# An antibody against a loop and helix of a blue light sensor protein

A threonine sits in an exposed loop just ahead of a helix in the blue light sensor protein from Chlorobiales, and both chains of an antibody Fv reach toward it. The site around it offers acidic residues on loop and helix, with a hydrophobic patch alongside. All structures and outcomes here are computed, so the effects on binding, however plausible, remain predictions.

Target sequence: MGLYRLVYYSVASDTLSLEDVKEISRKASLNNAKRAISGALLFCEGKFLQTLEGGIHEVNYTLSRIMQDPRHKDIKLLEFKRVAKRMFRGWDMSLVFFATAREFQAEYSKYSAVREFDPLAMEPESCIELLHELIEKSRRNPLTMSAA

Starting Fv: VH: EVQLQESGPSLVKPSQTLSLTCSVTGDSVKLYVWSWIRKFPGNKLEYMGYIRYDGSTKYHPSLKSRISITRDTSKNQYYLQLNSVTTEDTATYYCASGAGTVWGAGTTVTVSS VL: DIVLTQSPATLSVTPGDSVSLSCRASQSVGKYLHWYQQKSHESPRLLIKYANMRNSGIPSRFSGSGSGTDFTLSINSVETEDFGMYFCQQDLKGNVTFGGGTKLEIK

The predicted pose of the binder on its target:
Amino acid sequence: MGLYRLVYYSVASDTLSLEDVKEISRKASLNNAKRAISGALLFCEGKFLQTLEGGIHEVNYTLSRIMQDPRHKDIKLLEFKRVAKRMFRGWDMSLVFFATAREFQAEYSKYSAVREFDPLAMEPESCIELLHELIEKSRRNPLTMSAA
Amino acid sequence: EVQLQESGPSLVKPSQTLSLTCSVTGDSVKLYVWSWIRKFPGNKLEYMGYIRYDGSTKYHPSLKSRISITRDTSKNQYYLQLNSVTTEDTATYYCASGAGTVWGAGTTVTVSS
Amino acid sequence: DIVLTQSPATLSVTPGDSVSLSCRASQSVGKYLHWYQQKSHESPRLLIKYANMRNSGIPSRFSGSGSGTDFTLSINSVETEDFGMYFCQQDLKGNVTFGGGTKLEIK
Repeated sequence: MGLYRLVYYSVASDTLSLEDVKEISRKASLNNAKRAISGALLFCEGKFLQTLEGGIHEVNYTLSRIMQDPRHKDIKLLEFKRVAKRMFRGWDMSLVFFATAREFQAEYSKYSAVREFDPLAMEPESCIELLHELIEKSRRNPLTMSAA
Repeated sequence: EVQLQESGPSLVKPSQTLSLTCSVTGDSVKLYVWSWIRKFPGNKLEYMGYIRYDGSTKYHPSLKSRISITRDTSKNQYYLQLNSVTTEDTATYYCASGAGTVWGAGTTVTVSS
Repeated sequence: DIVLTQSPATLSVTPGDSVSLSCRASQSVGKYLHWYQQKSHESPRLLIKYANMRNSGIPSRFSGSGSGTDFTLSINSVETEDFGMYFCQQDLKGNVTFGGGTKLEIK
């Protein structure tokens, strides 16, 4: 059974609240643990960037549920491929969130030519690396507004 | 838990400006969307508008010429300003997160000479 | 503007009855339809979000259904604490509007 990773981008609904984002993260963590899915979710500037890792059936099932969720729109699957090993720890979904990309400019500027948070202008591998860097930084320095 | 609390005058004279404050605890007003909603006598609700994480605003079309929603991120507060009030602006005013995920307790404002 | 029409305006029931409240949108709102309860002298409380998702802490006797233009809030076995006003709300593209409400009262 092979290990797969996807990354997607989406735009939050116009009136999404922090409570909605926290509920998304909590439910995702519970469901991901049951399906042996790991990953990370970033919310920034009204946009979601998410990666999921797991078996091909479980990741595809989870993606299908995500595609139907009304709390976001304009969903773009940036990459979906077989991988050799997991990059994200645990079975739960790590969440980080920021008001603007300026709050993580040192990390973001390595991958983006623009100041706005725009995952569509980044390489898919760069999106995954950014997510990993932000999650690891969040665990070491809780100055971010992460729920974890 | 996020909590919201309205404060301001309970009585405002016609043609004056109504100014209300929403104090937010348990979350930051610089994130997501924060709104003002009012309930008229007779149980009619009106969504007045919101302020987003980037400071941008959107207002009900009927209020656009006289409403302002602002925030002070250092105090973790956001504000409603409604100019040129009339007796038709008498209502209970609520602050709320998003479209109404969490609501403040409400403050009743009467516009009367 | 998207107009939400709620019916009936008043619904008189005995505790234990099961009821359905209707909300019709003047144009499709997809699943961007939410339901609120407001009891006398209280703030509104979110019951159902996105047509059919129960908000945290809401009893299972409340459920929502519908999409597009026709939506229903169902209360299975009404309890005495359920009497009050019920509002639907749409927030499609941030142009938020409320319905006129349905009053649920004791027969």

Binder residues carry H: for the heavy chain or L: for the light, numbered sequentially along each chain rather than by an antibody scheme. Target residues have no prefix. Each trial mutates the incumbent, the best design so far, and is compared with it.

## The flanks of the site

What happens with H:Leu31 to Phe in CDR-H1 and L:Tyr50 to Asp in CDR-L2? The variant is a far poorer predicted binder, with no reliable pose. The leucine rests on Phe97, Ala99 and Met145, and the tyrosine on Pro70 and Arg71. A larger ring may crowd the first patch, while aspartate offers little surface to the second; either could be responsible.

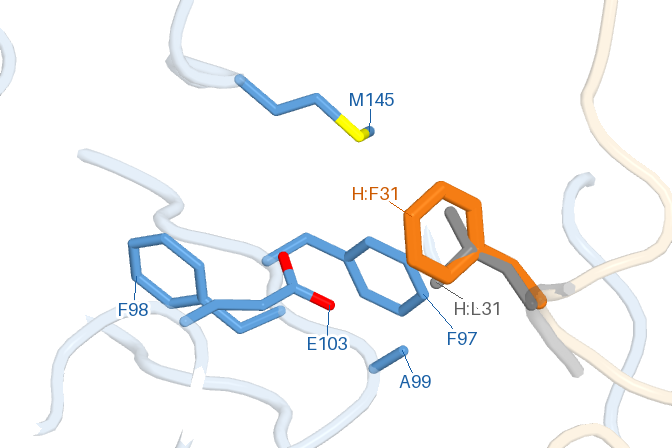
H:Leu31 to Phe near Phe97, Phe98 and Ala99, with the old side chain gray, the new one orange and target residues blue. These views use one predicted model apiece and draw its polar contacts as dashes; the description keeps to bonds found in a majority of the models.

How do L:Lys93 to Glu and L:Asn95 to Ser, both in CDR-L3, fare? They give a better predicted binder, which becomes the incumbent. Position 93 only grazes Asp14 before and after, and position 95 makes no lasting contact. Elsewhere, H:Val2 gains packing on Glu19 and H:Leu31 on Phe98. The effect may be indirect, since the mutated residues' own contacts do not explain it.

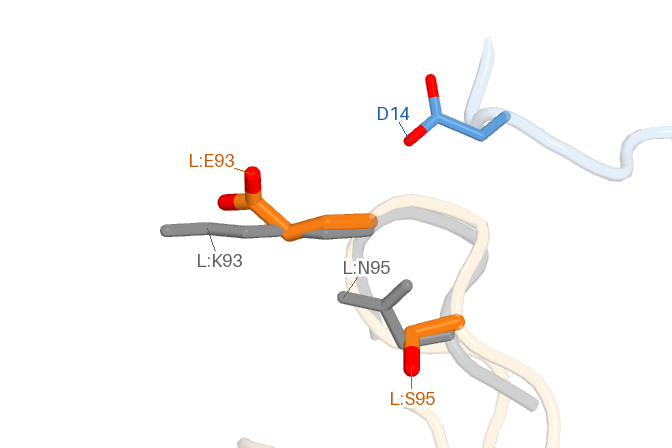
L:Lys93 to Glu and L:Asn95 to Ser, shown with Asp14.

## CDR-H3 and the neighbouring heavy-chain loops

With those two mutations in place, what comes of H:Ser97 to Tyr and H:Val102 to Thr in CDR-H3? Predicted binding is far poorer, and no pose is trustworthy. Both original residues meet Glu19 on the helix, serine by a hydrogen bond and valine by packing. Tyrosine puts its hydroxyl much farther out, and threonine makes a nonpolar contact more polar, so either may disturb that fit.

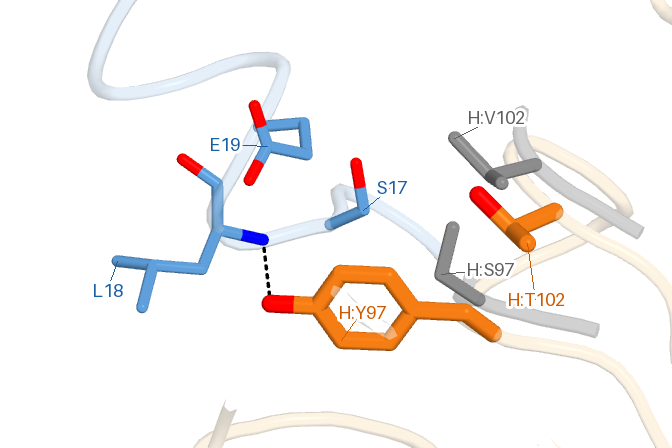
H:Ser97 to Tyr and H:Val102 to Thr beside Ser17, Leu18 and Glu19.

And H:Val33 to Trp in CDR-H1, with H:Tyr53 to Glu in CDR-H2? This is a poorer predicted binder, in a different pose. The valine had brushed Asp14, Thr15 and Leu16, while the tyrosine packed on Glu45 and Gly46 and hydrogen-bonded to the Glu45 backbone. Now tryptophan lies against Arg139, Pro142 and Met145, making a backbone hydrogen bond with the last, and glutamate forms a salt bridge with Arg139. These attractive contacts apparently do not repay the old ones.

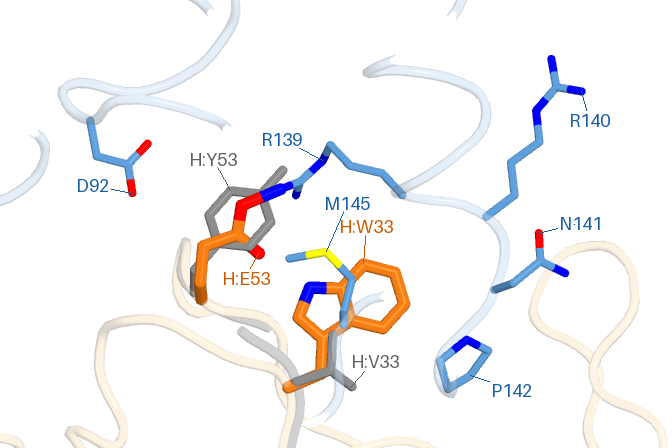
H:Val33 to Trp and H:Tyr53 to Glu near Arg139, Pro142 and Met145, with the old binder laid onto the new pose.

What about H:Lys30 to Leu in CDR-H1 and L:Asn55 to Gln in CDR-L2? The pair makes a poorer predicted binder. Lysine skims Ala99 and Glu103, leucine skims only Ala99, and neither residue at L:55 holds a contact. Meanwhile H:Leu31 loses Phe98 and L:Lys49 loses its salt bridge with Glu23. Those losses may account for the decline, though which mutation causes them is unclear.

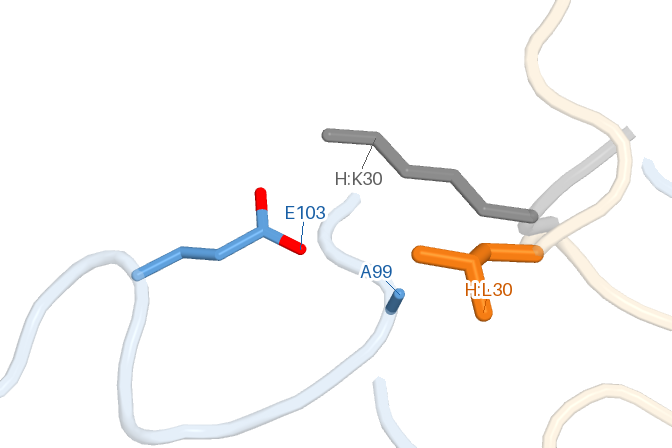
H:Lys30 to Leu, shown with Ala99 and Glu103.

Where do H:Ser97 to Val and H:Gly98 to Ser lead? To a far poorer predicted binder, whose placement is uncertain. Valine lacks the hydroxyl that bonds to Glu19. The glycine lies lightly against Thr15 and Ser17, where an added side chain might crowd the target or strain CDR-H3.

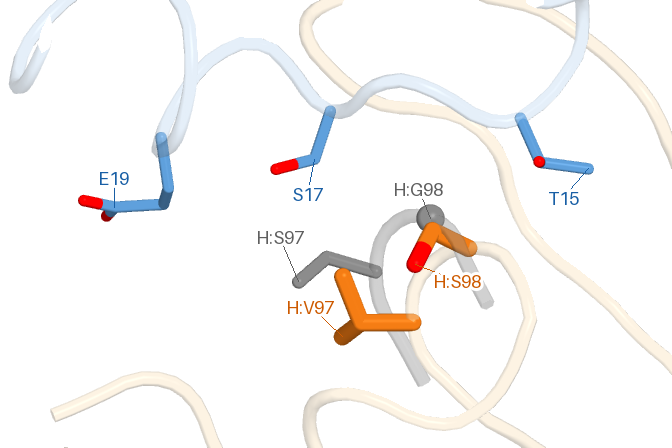
H:Gly98 to Ser and H:Ser97 to Val near Thr15, Ser17 and Glu19.

## The interface tyrosines

What follows from H:Tyr53 to Asn together with L:Tyr50 to Thr? The design becomes a far poorer predicted binder and has no dependable pose. One ring covered Glu45 and Gly46, the other Pro70 and Arg71. Both replacements remain polar, but they are probably too short to cover the same surfaces.

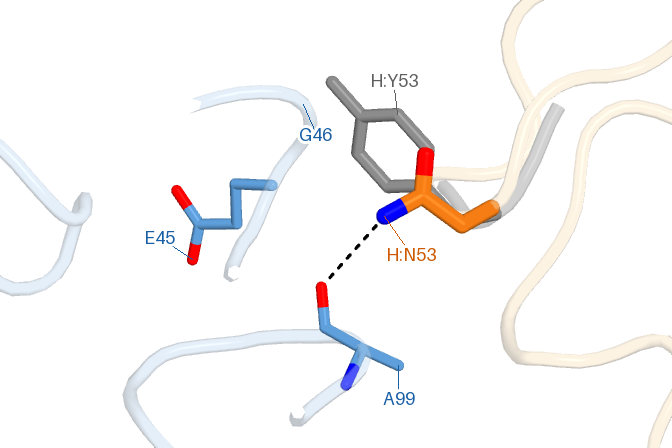
H:Tyr53 to Asn near Glu45, Gly46 and Ala99.

How does the Fv respond to H:Tyr50 to Asp in CDR-H2 and L:Tyr50 to Phe? It is a far poorer predicted binder, with its position unresolved. The heavy-chain tyrosine packs on Thr15, and aspartate would bring negative charge toward a loop already carrying Asp14. The light-chain mutation removes only a hydroxyl, but this pairing cannot show whether that is harmless.

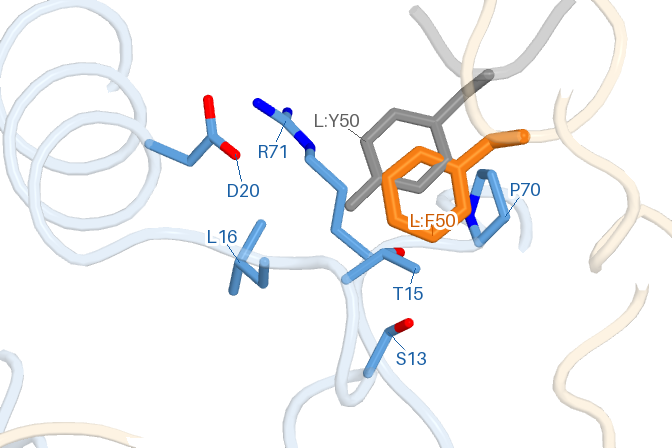
L:Tyr50 to Phe, shown with Asp20, Pro70 and Arg71.

## Facing the loop and the start of the helix

What do H:Ser97 to Gly and H:Ala99 to Glu do in CDR-H3? They yield a far poorer predicted binder that finds no convincing pose. Glycine gives up the hydrogen bond to Glu19. The alanine just touches Thr15, and a long acidic replacement plausibly suits neither the space nor the nearby Asp20.

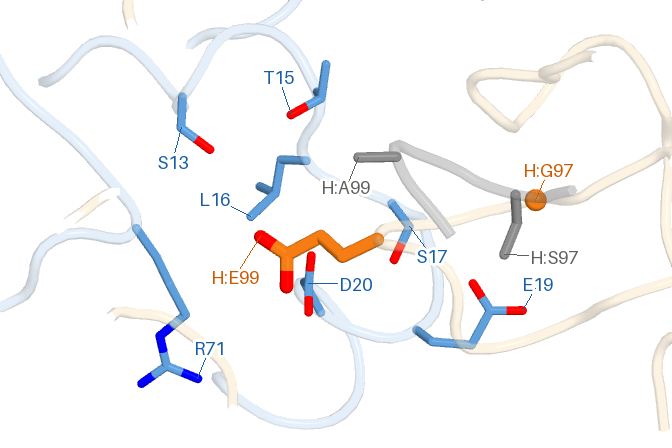
H:Ala99 to Glu and H:Ser97 to Gly near Thr15, Glu19 and Asp20, with the variant laid onto the earlier design's pose.

What is the effect of H:Tyr32 to Trp in CDR-H1 and L:Tyr50 to Arg? A far poorer predicted binder results, without a credible pose. H:Tyr32 nestles among Ser17, Leu18, Val21 and Phe43, a fit that a different ring may not reproduce. Arginine at L:50 would set a positive charge where tyrosine meets Arg71.

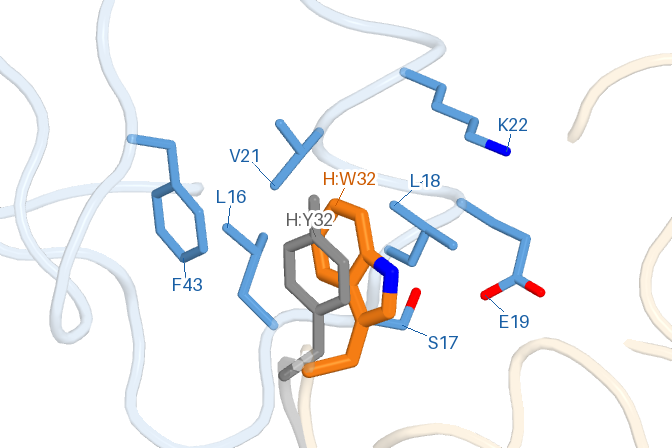
H:Tyr32 to Trp among Ser17, Leu18, Val21 and Phe43, with the variant laid onto the earlier design's pose.

How about H:Asp27 to Tyr in CDR-H1 and L:Gly94 to Pro in CDR-L3? The predicted binder is far poorer and cannot be placed with confidence. The aspartate packs on Leu18 and forms a salt bridge with Lys22, which tyrosine cannot make. The glycine backbone hydrogen-bonds to Asp14, and proline, being rigid and lacking an amide hydrogen, could disrupt that bond.

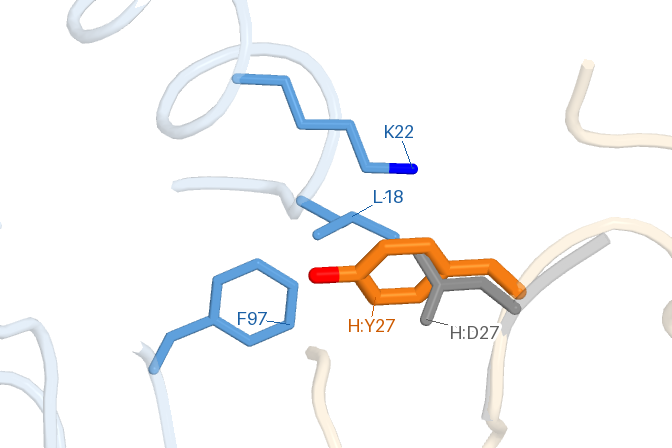
H:Asp27 to Tyr near Leu18, Lys22 and Phe97, with the variant laid onto the earlier design's pose.

What changes with H:Asp27 to Thr and H:Val102 to His? The outcome is a poorer predicted binder. Histidine keeps the packing on Glu19 and adds a hydrogen bond, but threonine loses the Lys22 salt bridge and hardly reaches Leu18. The contacts of H:Val2 with Glu19 and H:Leu31 with Phe98 also go. The new bond seems too little to offset these losses.

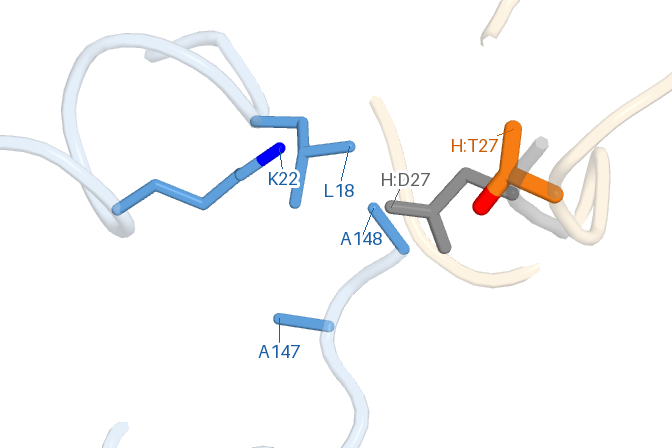
H:Asp27 to Thr, shown with Leu18 and Lys22.

And if the mutations are H:Tyr32 to Phe and H:Ser97 to Asp? The Fv is a far poorer predicted binder, with no settled pose. Phenylalanine keeps the ring that lay on Leu18 and Phe43, though not its hydroxyl. Aspartate replaces a hydrogen-bond donor to Glu19 with a like charge. Every substitution tried at H:97 removes the short hydroxyl side chain, a possible common cause, although none comes alone.

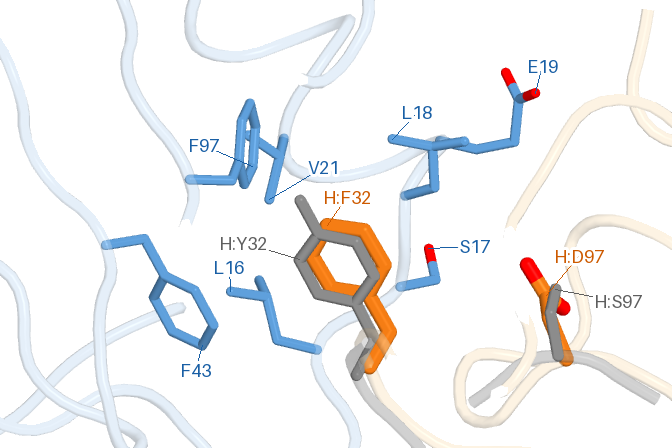
H:Tyr32 to Phe and H:Ser97 to Asp near Leu18, Glu19 and Phe43.

## CDR-H1 and the surrounding surface

What do we get from H:Leu31 to Ile and L:Met53 to Ile, the latter in CDR-L2? An about equally good predicted binder, so the incumbent stays. H:31 keeps Ala99 but trades Phe97 and Phe98 for Leu18, while L:53 shifts its faint contact from Arg71 to Lys27. H:Tyr32 exchanges Ser17 for Gly46, and H:Ala99 gains a backbone hydrogen bond with Thr15. Gains and losses appear to balance.

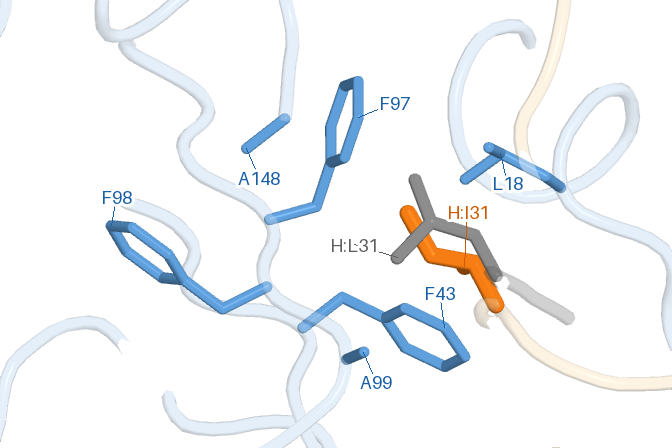
H:Leu31 to Ile near Leu18, Phe97, Phe98 and Ala99.

How does H:Lys30 to Leu fare when paired with H:Trp34 to Leu, also in CDR-H1? The variant is a far better predicted binder and takes over as incumbent. H:Leu30 packs on Ala99, which lysine only skimmed, while H:34 has no steady contact in either form. New hydrogen bonds join the H:Leu31 backbone to that of Leu18, and the H:Val33 backbone to Ser17. H:Tyr32 gains Glu19 but leaves Phe43, H:Val2 leaves Glu19, and H:Tyr53 loses its bond to Glu45.

A smaller residue at H:34 may let the loop settle differently against the helix. The same H:Leu30 appeared earlier in a poorer predicted binder, so its context seems to matter, and neither mutation can take sole credit.

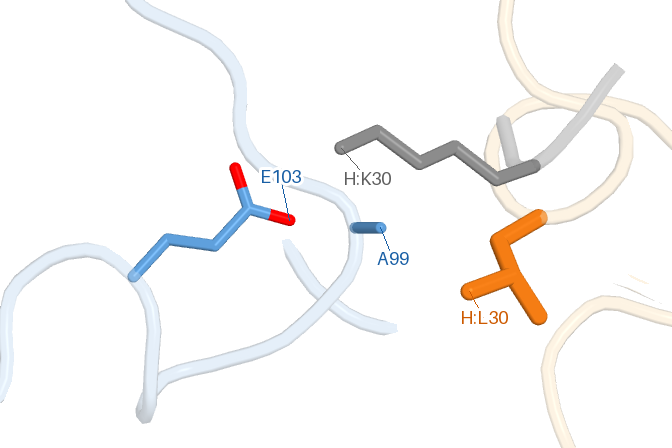
H:Lys30 to Leu beside Ala99 and Glu103.

With both leucines carried forward, what do H:Tyr50 to Lys and L:Tyr32 to Phe in CDR-L1 bring? They leave a far poorer predicted binder with no reliable pose. Lysine, like aspartate earlier, removes the ring that packs on Thr15. L:Tyr32 packs on Pro70 and hydrogen-bonds to its backbone, a bond that presumably needs the hydroxyl. Either loss could matter.

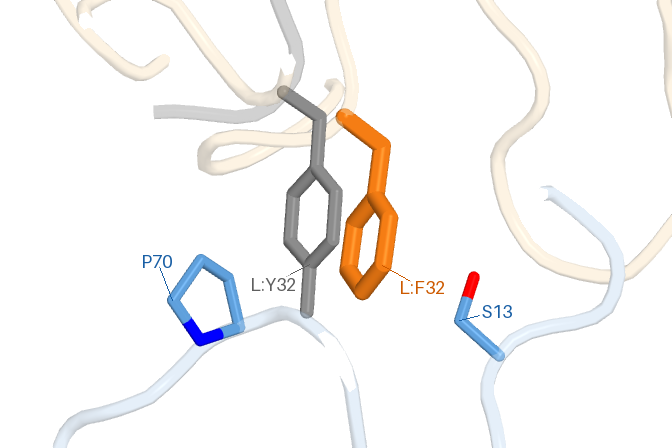
L:Tyr32 to Phe, shown with Ser13 and Pro70.

## The interface as a whole

The best design carries H:Lys30 to Leu, H:Trp34 to Leu, L:Lys93 to Glu and L:Asn95 to Ser. It is a far better predicted binder than the start, with a moderately confident modelled interface.

Final Fv: VH: EVQLQESGPSLVKPSQTLSLTCSVTGDSVLLYVLSWIRKFPGNKLEYMGYIRYDGSTKYHPSLKSRISITRDTSKNQYYLQLNSVTTEDTATYYCASGAGTVWGAGTTVTVSS VL: DIVLTQSPATLSVTPGDSVSLSCRASQSVGKYLHWYQQKSHESPRLLIKYANMRNSGIPSRFSGSGSGTDFTLSINSVETEDFGMYFCQQDLEGSVTFGGGTKLEIK

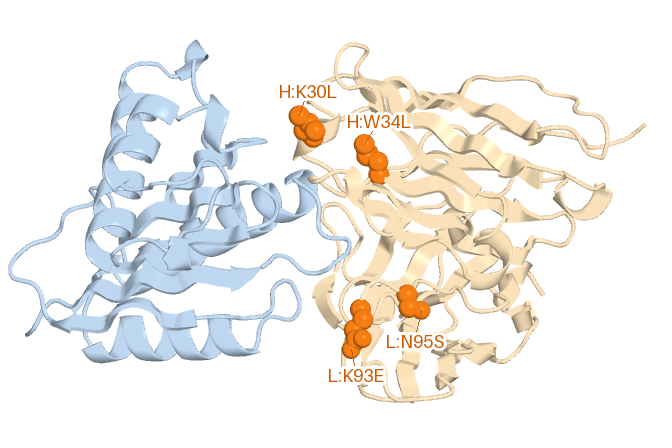
The final complex, with the target pale blue, the binder pale orange and side chains that differ from the start as orange spheres.

Because mutations come in pairs, each position's preference is an inference. At the target loop, the predictions favor surrounding Thr15 with the ring of H:Tyr50, the small H:Val33 and H:Ala99, and a hydrogen bond from L:Asp91. H:Arg52 and the L:Gly94 backbone hold Asp14. Along the helix, they favor a short hydroxyl at H:97 for Glu19, tyrosine at H:32 against Ser17, Leu18 and Glu19, and complementary charges: H:Asp27 for Lys22 and L:Lys49 for Glu23.

On the flanks, they favor aliphatic side chains at H:30 and H:31 against the patch from Phe97 to Ala99, with leucine behind them at H:34. Tyrosines complete the fit, H:Tyr53 over Phe43, Glu45 and Gly46, and L:Tyr32 and L:Tyr50 around Pro70. The predictions argue against replacing these tyrosines, adding bulk or acid at H:97 to H:99, and giving up the Lys22 salt bridge. Both gains come from pairs of residues that previously had little or no contact with the target.